Side-chain preferences of a minibinder against Calpastatin

A helical tryptophan, its broad indole ring available for both packing and hydrogen bonding, marked the site studied on the target, a bacterial protein annotated as Calpastatin. Every structure and every effect on binding reported here came from computation rather than experiment.

The target sequence was: MKDAYNLQRFVDAQQPLFQQVLTELEAGQKRSHWMWFVFPQIQGLGRSDTARHYAITDLDEARAYLQHPVLGPRLEQCAAIIAPQVERSARQIFSSPDDMKLHSSMTLFSIAAPERPVFQKVLDTFFGGERDAMTVNLLSR

The starting binder, of 92 residues, was: PSEVYKKQMELLEKFKKERDKKYLREIIELVEKEAKKASTEVLEEMIKAAEEVVKFAKEAEDLKGDKEIEKLILHISMLIDLVDYILRKRAQ

Structure prediction before any mutation:
Amino acid sequence: MKDAYNLQRFVDAQQPLFQQVLTELEAGQKRSHWMWFVFPQIQGLGRSDTARHYAITDLDEARAYLQHPVLGPRLEQCAAIIAPQVERSARQIFSSPDDMKLHSSMTLFSIAAPERPVFQKVLDTFFGGERDAMTVNLLSR
Amino acid sequence: PSEVYKKQMELLEKFKKERDKKYLREIIELVEKEAKKASTEVLEEMIKAAEEVVKFAKEAEDLKGDKEIEKLILHISMLIDLVDYILRKRAQ
Repeated sequence: MKDAYNLQRFVDAQQPLFQQVLTELEAGQKRSHWMWFVFPQIQGLGRSDTARHYAITDLDEARAYLQHPVLGPRLEQCAAIIAPQVERSARQIFSSPDDMKLHSSMTLFSIAAPERPVFQKVLDTFFGGERDAMTVNLLSR
Repeated sequence: PSEVYKKQMELLEKFKKERDKKYLREIIELVEKEAKKASTEVLEEMIKAAEEVVKFAKEAEDLKGDKEIEKLILHISMLIDLVDYILRKRAQ
């Protein structure tokens, strides 16, 4: 089937380092730079060309991402690993600004797939259950 | 332009000429050191200089496939996003 959103860009970026991503998340300490293509966020938030390249354009792309046979399970796995880590803040795990990227990403996917509870669980653990206002605003445009 | 911007561009020109990864590491160190204390105007200049580094590395065919350079460019991209985040917080 045709990849209307070029989701392959995420598969390609993740392929050489996804096991390292899991290791860092399980340890509760992100140590390398992969946030843009592992926890994607809505377009309009990042300045760098890398942030723009991996930006999700709208809810339809976010849903397609979750339906992707590789990317959807990977995002749920990553979220499931960190959701129970109640002893650490998002800032302690991800540092700035990646803690804010986590907030944006989990807001986006919680709205895209409310039937998948893991994204809201991350919001509950790290952000008091609150959505990222900038993401909500950008989605309503 | 600020002295920080001039130093960033100097290091980029050395990297362009010599291809030595140490200049990318020096750019990273400089931006990390200055980001917390620089004025808004200097931060805006710092982003523009960092964007030129990423643009050069993306366009340079001889650098493609070099994993260490790719990691350094991702680090610089993270610093662009960090400085932009600082600017956004100051604007609130």

The binder laid its fourth helix across the target's Trp36, while its third helix reached the target's Arg47. Each step introduced one or more mutations into the template, meaning the best binder so far, and was judged against it.

The first step, M78K, replaced a fourth-helix methionine that rested against target His33 and Trp36. The mutation pushed predicted binding essentially nowhere and was set aside. The lysine kept target Trp36 and exchanged His33 for Pro97, its methylene chain perhaps standing in for methionine.

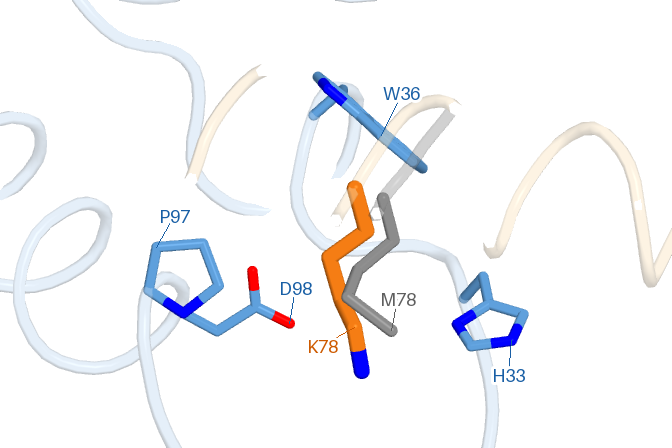
M78K is shown with target His33, Trp36, Pro97 and Asp98, the old side chain in gray, the new in orange and target residues in blue. Each close-up shows one of several predicted models, with close polar atoms joined by dashes; the text follows the consensus of the predictions, so the two can differ.

K67L changed a lysine earlier in the same helix that had no stable contact with the target. Modelled binding, given this mutation, stayed level, and the template was unchanged. The leucine found no lasting partner either.

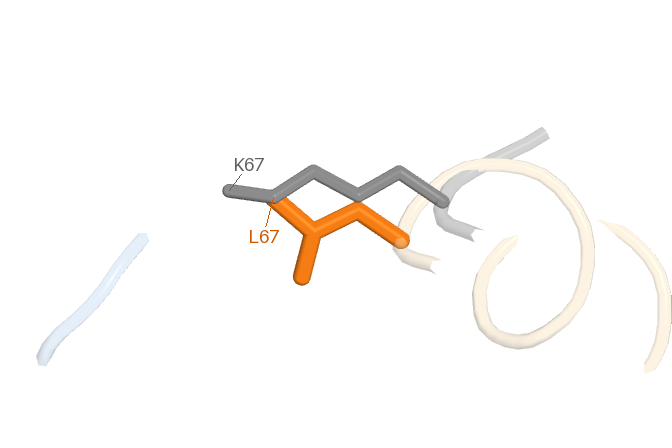
K67L is shown with no target residue near enough to draw.

M78F put an aromatic ring in place of the methionine beside target His33 and Trp36. Scoring it suggested better binding, and it became the template. The phenylalanine kept both partners and added target Pro97 and Asp98, so a flat ring probably filled this space better than flexible methionine or lysine.

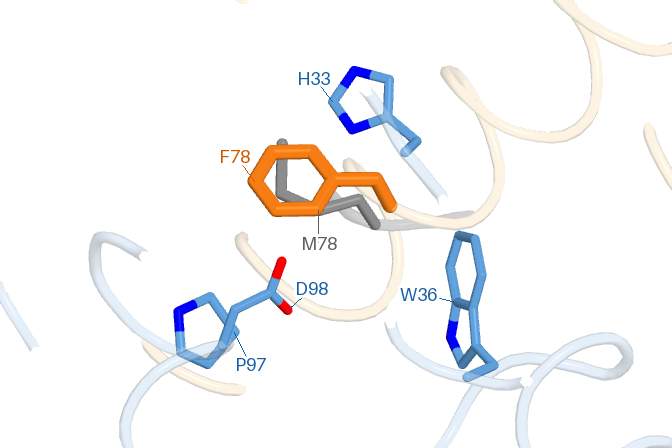
M78F is shown with target His33, Trp36, Pro97 and Asp98.

L74F enlarged a fourth-helix leucine that lay against target Trp36 and Phe37. With this mutation, the complex was predicted to hold much as before, and leucine was retained. The ring preserved those contacts and reached target Thr50, suggesting room for extra bulk but little reward for it.

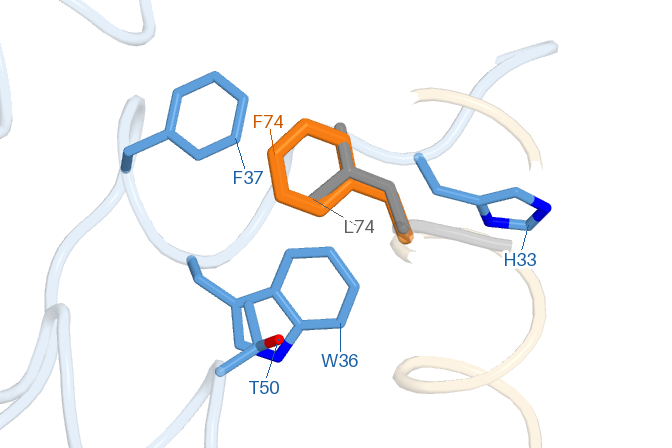
L74F is shown with target His33, Trp36, Phe37 and Thr50.

The next step combined E51Y, L74M and L82Q. The third-helix glutamate had formed a salt bridge with target Arg47, the first leucine had touched target Trp36 and Phe37, and the second had met target Pro97. Together the mutations pushed predicted binding sharply downward and were discarded. The tyrosine lay along target Arg47 and hydrogen-bonded to its backbone, the methionine kept its predecessor's partners, and the glutamine added a hydrogen bond to the backbone of target Ser96. Losing the glutamate's charge or placing an amide against proline may have been costly, but no single cause was isolated.

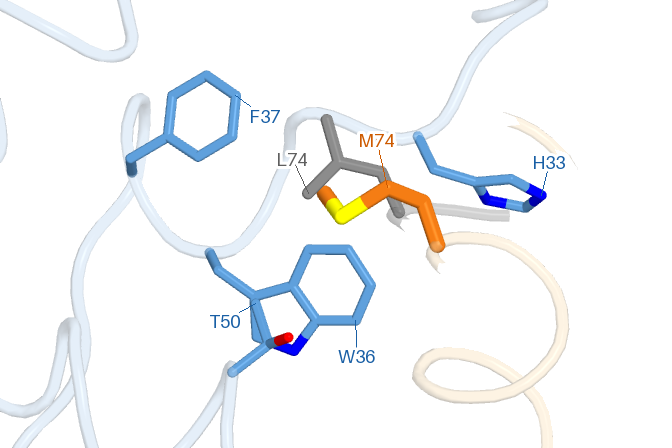
L74M is shown with target His33, Trp36, Phe37 and Thr50.

L74V, I80V and D81N altered the same binder Leu74, an isoleucine against target Arg47 and Ser48, and an aspartate that hydrogen-bonded to target Trp36 and Ser48 and paired with Lys101. Computed binding, given these mutations, dropped steeply, and the template stood. The variant could not be placed reliably on the target. Shortened side chains and a neutralized charge were both plausible causes.

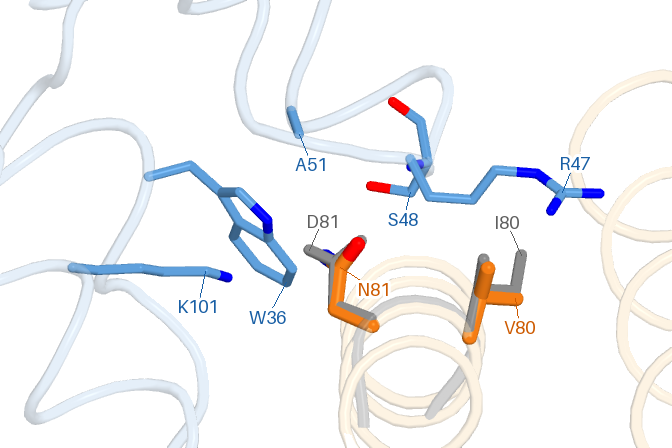
D81N and I80V are overlaid on the template's pose, with target Trp36, Arg47, Ser48 and Lys101.

L74V was then made alone, shortening the leucine that spanned target Trp36 and Phe37. Scoring it suggested far poorer binding, so it was rejected. The valine touched target His33 and Trp36 but missed Phe37, which leucine, phenylalanine and methionine had all reached. Its short reach, and perhaps the poor fit of a beta-branched residue in a helix, probably explained the loss.

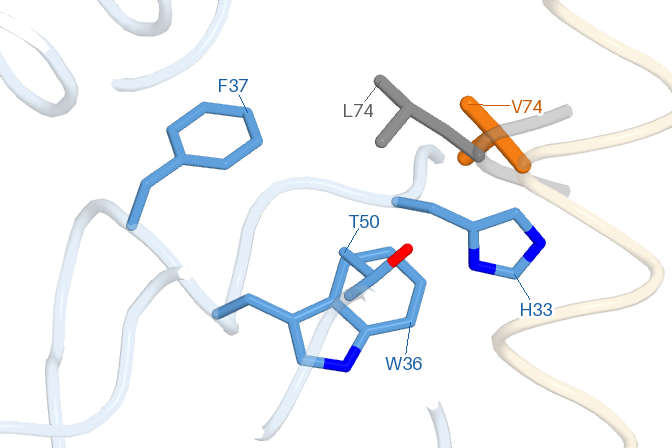
L74V is shown with target His33, Trp36, Phe37 and Thr50.

D81L, D84F and Y85L replaced, respectively, the aspartate paired with target Lys101, an aspartate beside target Arg47, and a tyrosine covering target Ser96, Pro97 and Met100. Owing to this combination, the modelled complex weakened greatly, and the template was kept. No dependable arrangement of the chains emerged. Hydrocarbon side chains presumably suited the charged partners badly, although the individual effects remained unresolved.

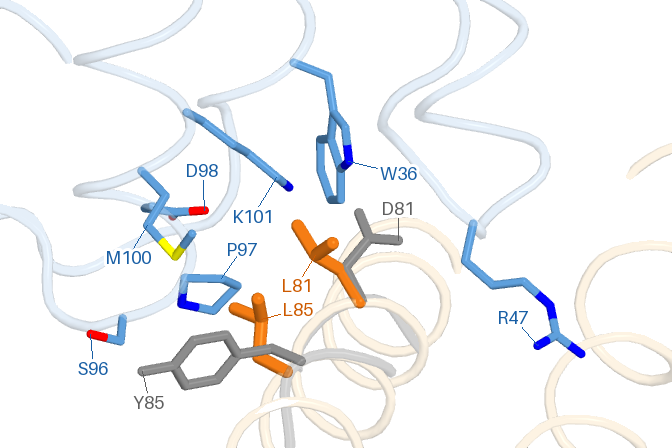
D81L and Y85L are overlaid on the template's pose, with target Trp36, Arg47, Pro97, Met100 and Lys101.

S77L exchanged a fourth-helix serine that sat against target Trp36 and hydrogen-bonded to Thr50. The mutation pushed predicted binding far downward and was dropped. The leucine touched both residues but could not form the hydrogen bond. Binder Leu74, Phe78 and Glu51 also lost their respective interactions with target Phe37, Trp36 and Arg47, as though the added bulk had displaced the binder.

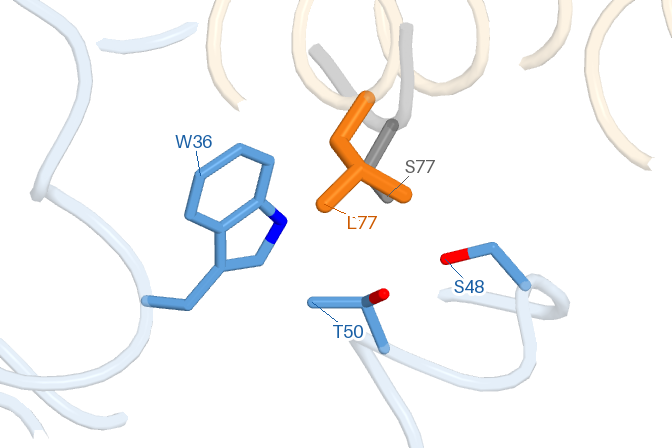
S77L is shown with target Trp36, Ser48 and Thr50.

L74V, S77E and D81E changed residues surrounding target Trp36, whose other target partners included Phe37, Thr50 and Lys101, respectively. Expected binding, given all three, fell heavily, and none was kept. Binder Glu77 still hydrogen-bonded to target Thr50, and binder Glu81 preserved the aspartate's polar partners, but the valine again missed target Phe37 and binder Phe78 left target Trp36. Because L74V alone had caused a large predicted loss, the glutamates could not be judged.

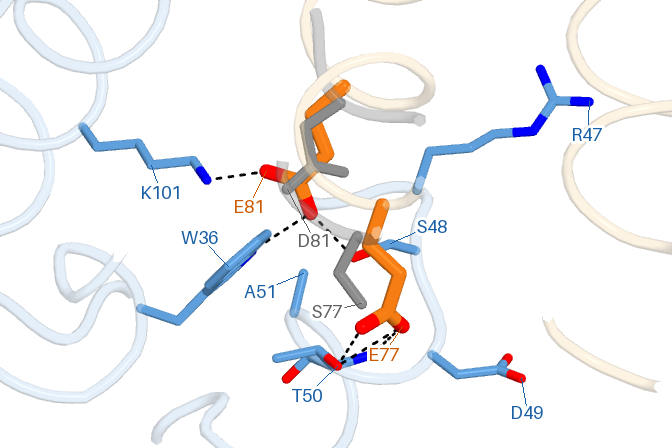
D81E and S77E are shown with target Trp36, Ser48, Thr50 and Lys101.

E70F replaced a glutamate, one helical turn before binder Leu74, that had no persistent partner on the target. Scoring it suggested better binding, and it joined M78F in the template. The ring settled against target Ala13, Pro16 and Phe37, probably extending the buried nonpolar surface. The gain came even though binder Glu51 lost its salt bridge to target Arg47 and approached the like charge of target Asp49.

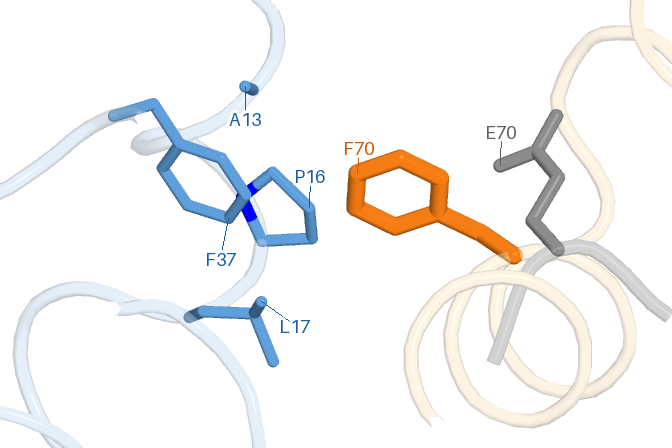
E70F is shown with target Ala13, Pro16, Leu17 and Phe37.

E18T altered a first-helix glutamate lying away from the target. The computed complex remained about as stable as before, and the mutation was not adopted. The threonine was likewise out of reach, which probably explained the indifference.

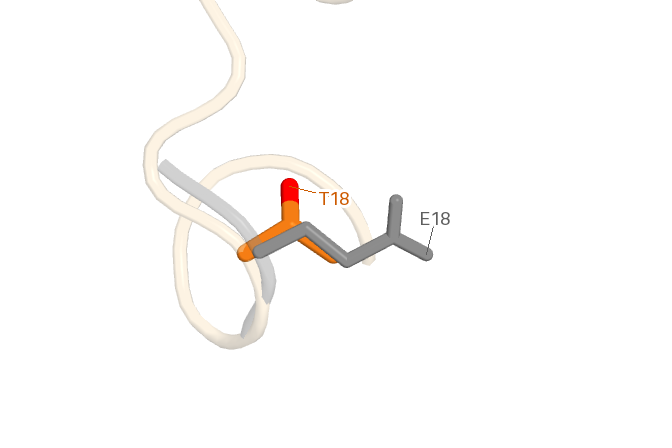
E18T is shown with no target residue close enough to appear.

P1S replaced the binder's amino-terminal proline, a loop residue outside the interface. Predicted binding basically did not move, and proline stayed. The serine made no regular contact, and binder Phe70 slipped from target Pro16 without evident cost.

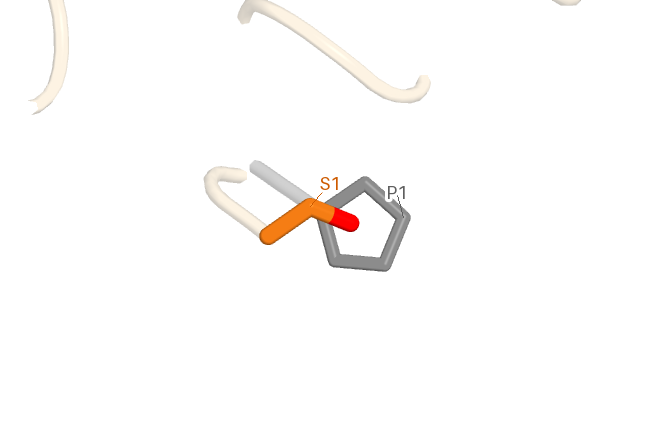
P1S is shown with no target residue in drawing range.

E44S removed a third-helix glutamate that formed a salt bridge with target Arg47. Modelled binding, given the serine, held level, leaving the template unchanged. The serine did not engage the target, but binder Glu51 resumed pairing with that arginine, so one carboxylate apparently covered for another.

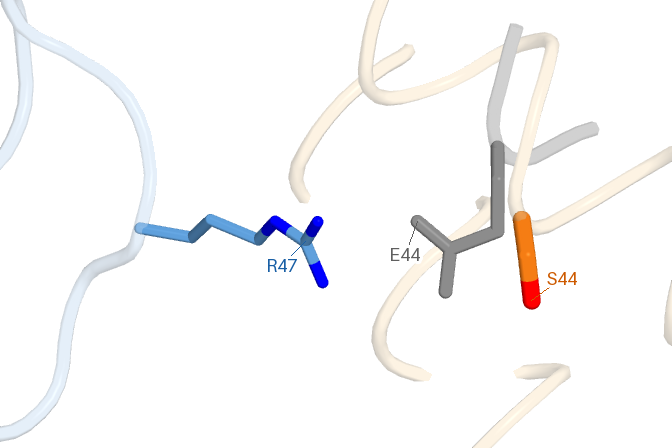
E44S is shown with target Arg47.

K67L, F78H and V83A were made together in the fourth helix. The lysine by now touched target Pro16, the phenylalanine met target His33, Trp36, Pro97 and Asp98, and the valine had no consistent contact. Scoring the combination suggested better binding, and all three entered the template. The leucine lay against target Pro16, the histidine retained only target His33 and Trp36, and the alanine stayed clear. A nonpolar partner for the proline may have helped, although K67L had been neutral when it made no contact. The contacts did not establish which mutation mattered.

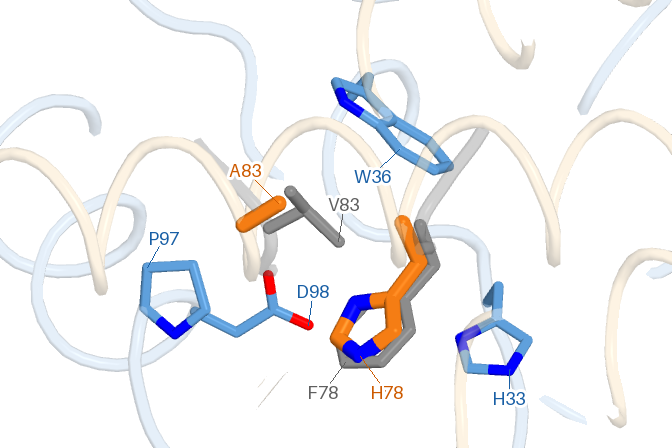
F78H and V83A are shown with target His33, Trp36, Pro97 and Asp98.

L87A trimmed a fourth-helix leucine that only grazed target Arg47. The complex was predicted to hold as before, and leucine was kept. The alanine gave up that marginal contact, which had presumably contributed little.

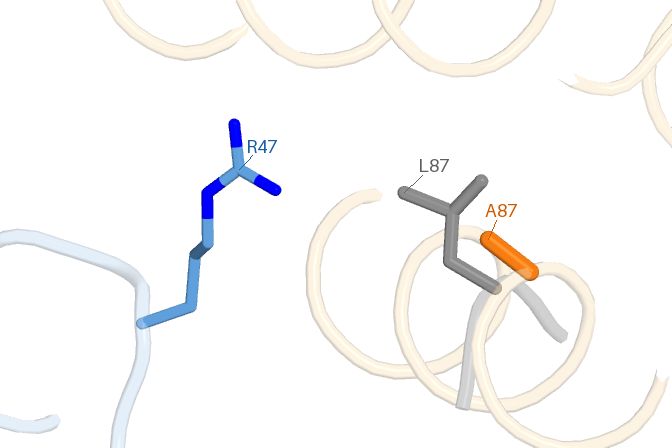
L87A is shown with target Arg47.

P1M, H78F and D81E changed the unengaged terminal proline, the histidine against target His33 and Trp36, and the aspartate linked to target Trp36, Ser48 and Lys101. Together they pushed predicted binding neither up nor down and were not carried forward. The methionine remained outside the interface, the phenylalanine regained target Pro97 and Asp98, and the glutamate maintained the hydrogen bonds and salt bridge. Unless opposing effects cancelled, either ring and either acid seemed acceptable.

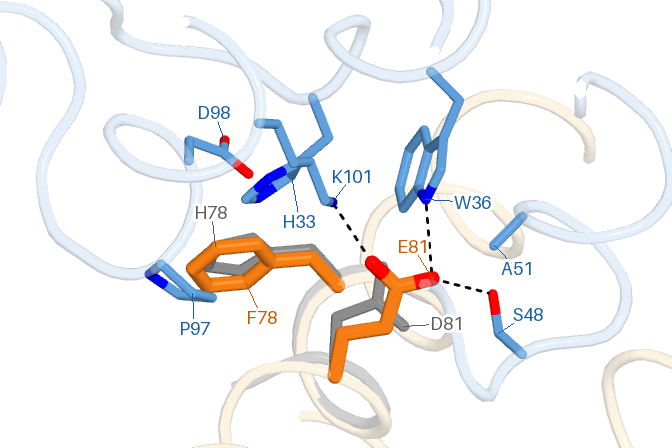
D81E and H78F are shown with target His33, Trp36, Ser48, Pro97, Asp98 and Lys101.

The best design overall was therefore that of the fifteenth step, which differed from the start by K67L, E70F, M78H and V83A. It was predicted to bind far better than the starting binder, through a confidently modelled interface.

Its sequence was: PSEVYKKQMELLEKFKKERDKKYLREIIELVEKEAKKASTEVLEEMIKAAEEVVKFAKEAEDLKGDLEIFKLILHISHLIDLADYILRKRAQ

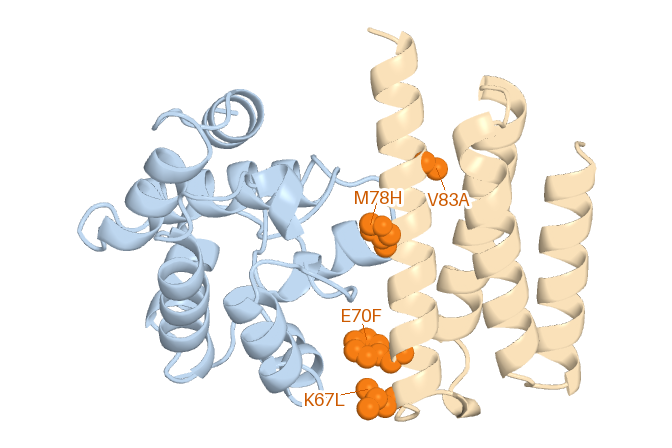
The whole final complex is shown with the target in pale blue, the binder in pale orange and side chains differing from the start as orange spheres.

Overall, the predictions favored a fourth helix that surrounded target Trp36 and extended nonpolar packing toward target Ala13 and Phe37. On the binder, this meant phenylalanine at 70, leucine or phenylalanine at 74, a small hydrogen-bonding serine at 77, and a phenylalanine or histidine ring at 78. An acid at binder position 81 linked target Trp36, Ser48 and Lys101 in every favored design. The best also placed Leu67 against target Pro16, Leu82 and Tyr85 against target Pro97, and carboxylates near target Arg47, although their separate value was not established. The predictions argued most directly against valine at binder position 74 and leucine at 77, and less specifically against combinations that removed the charge at 81 or joined E51Y, L74M and L82Q.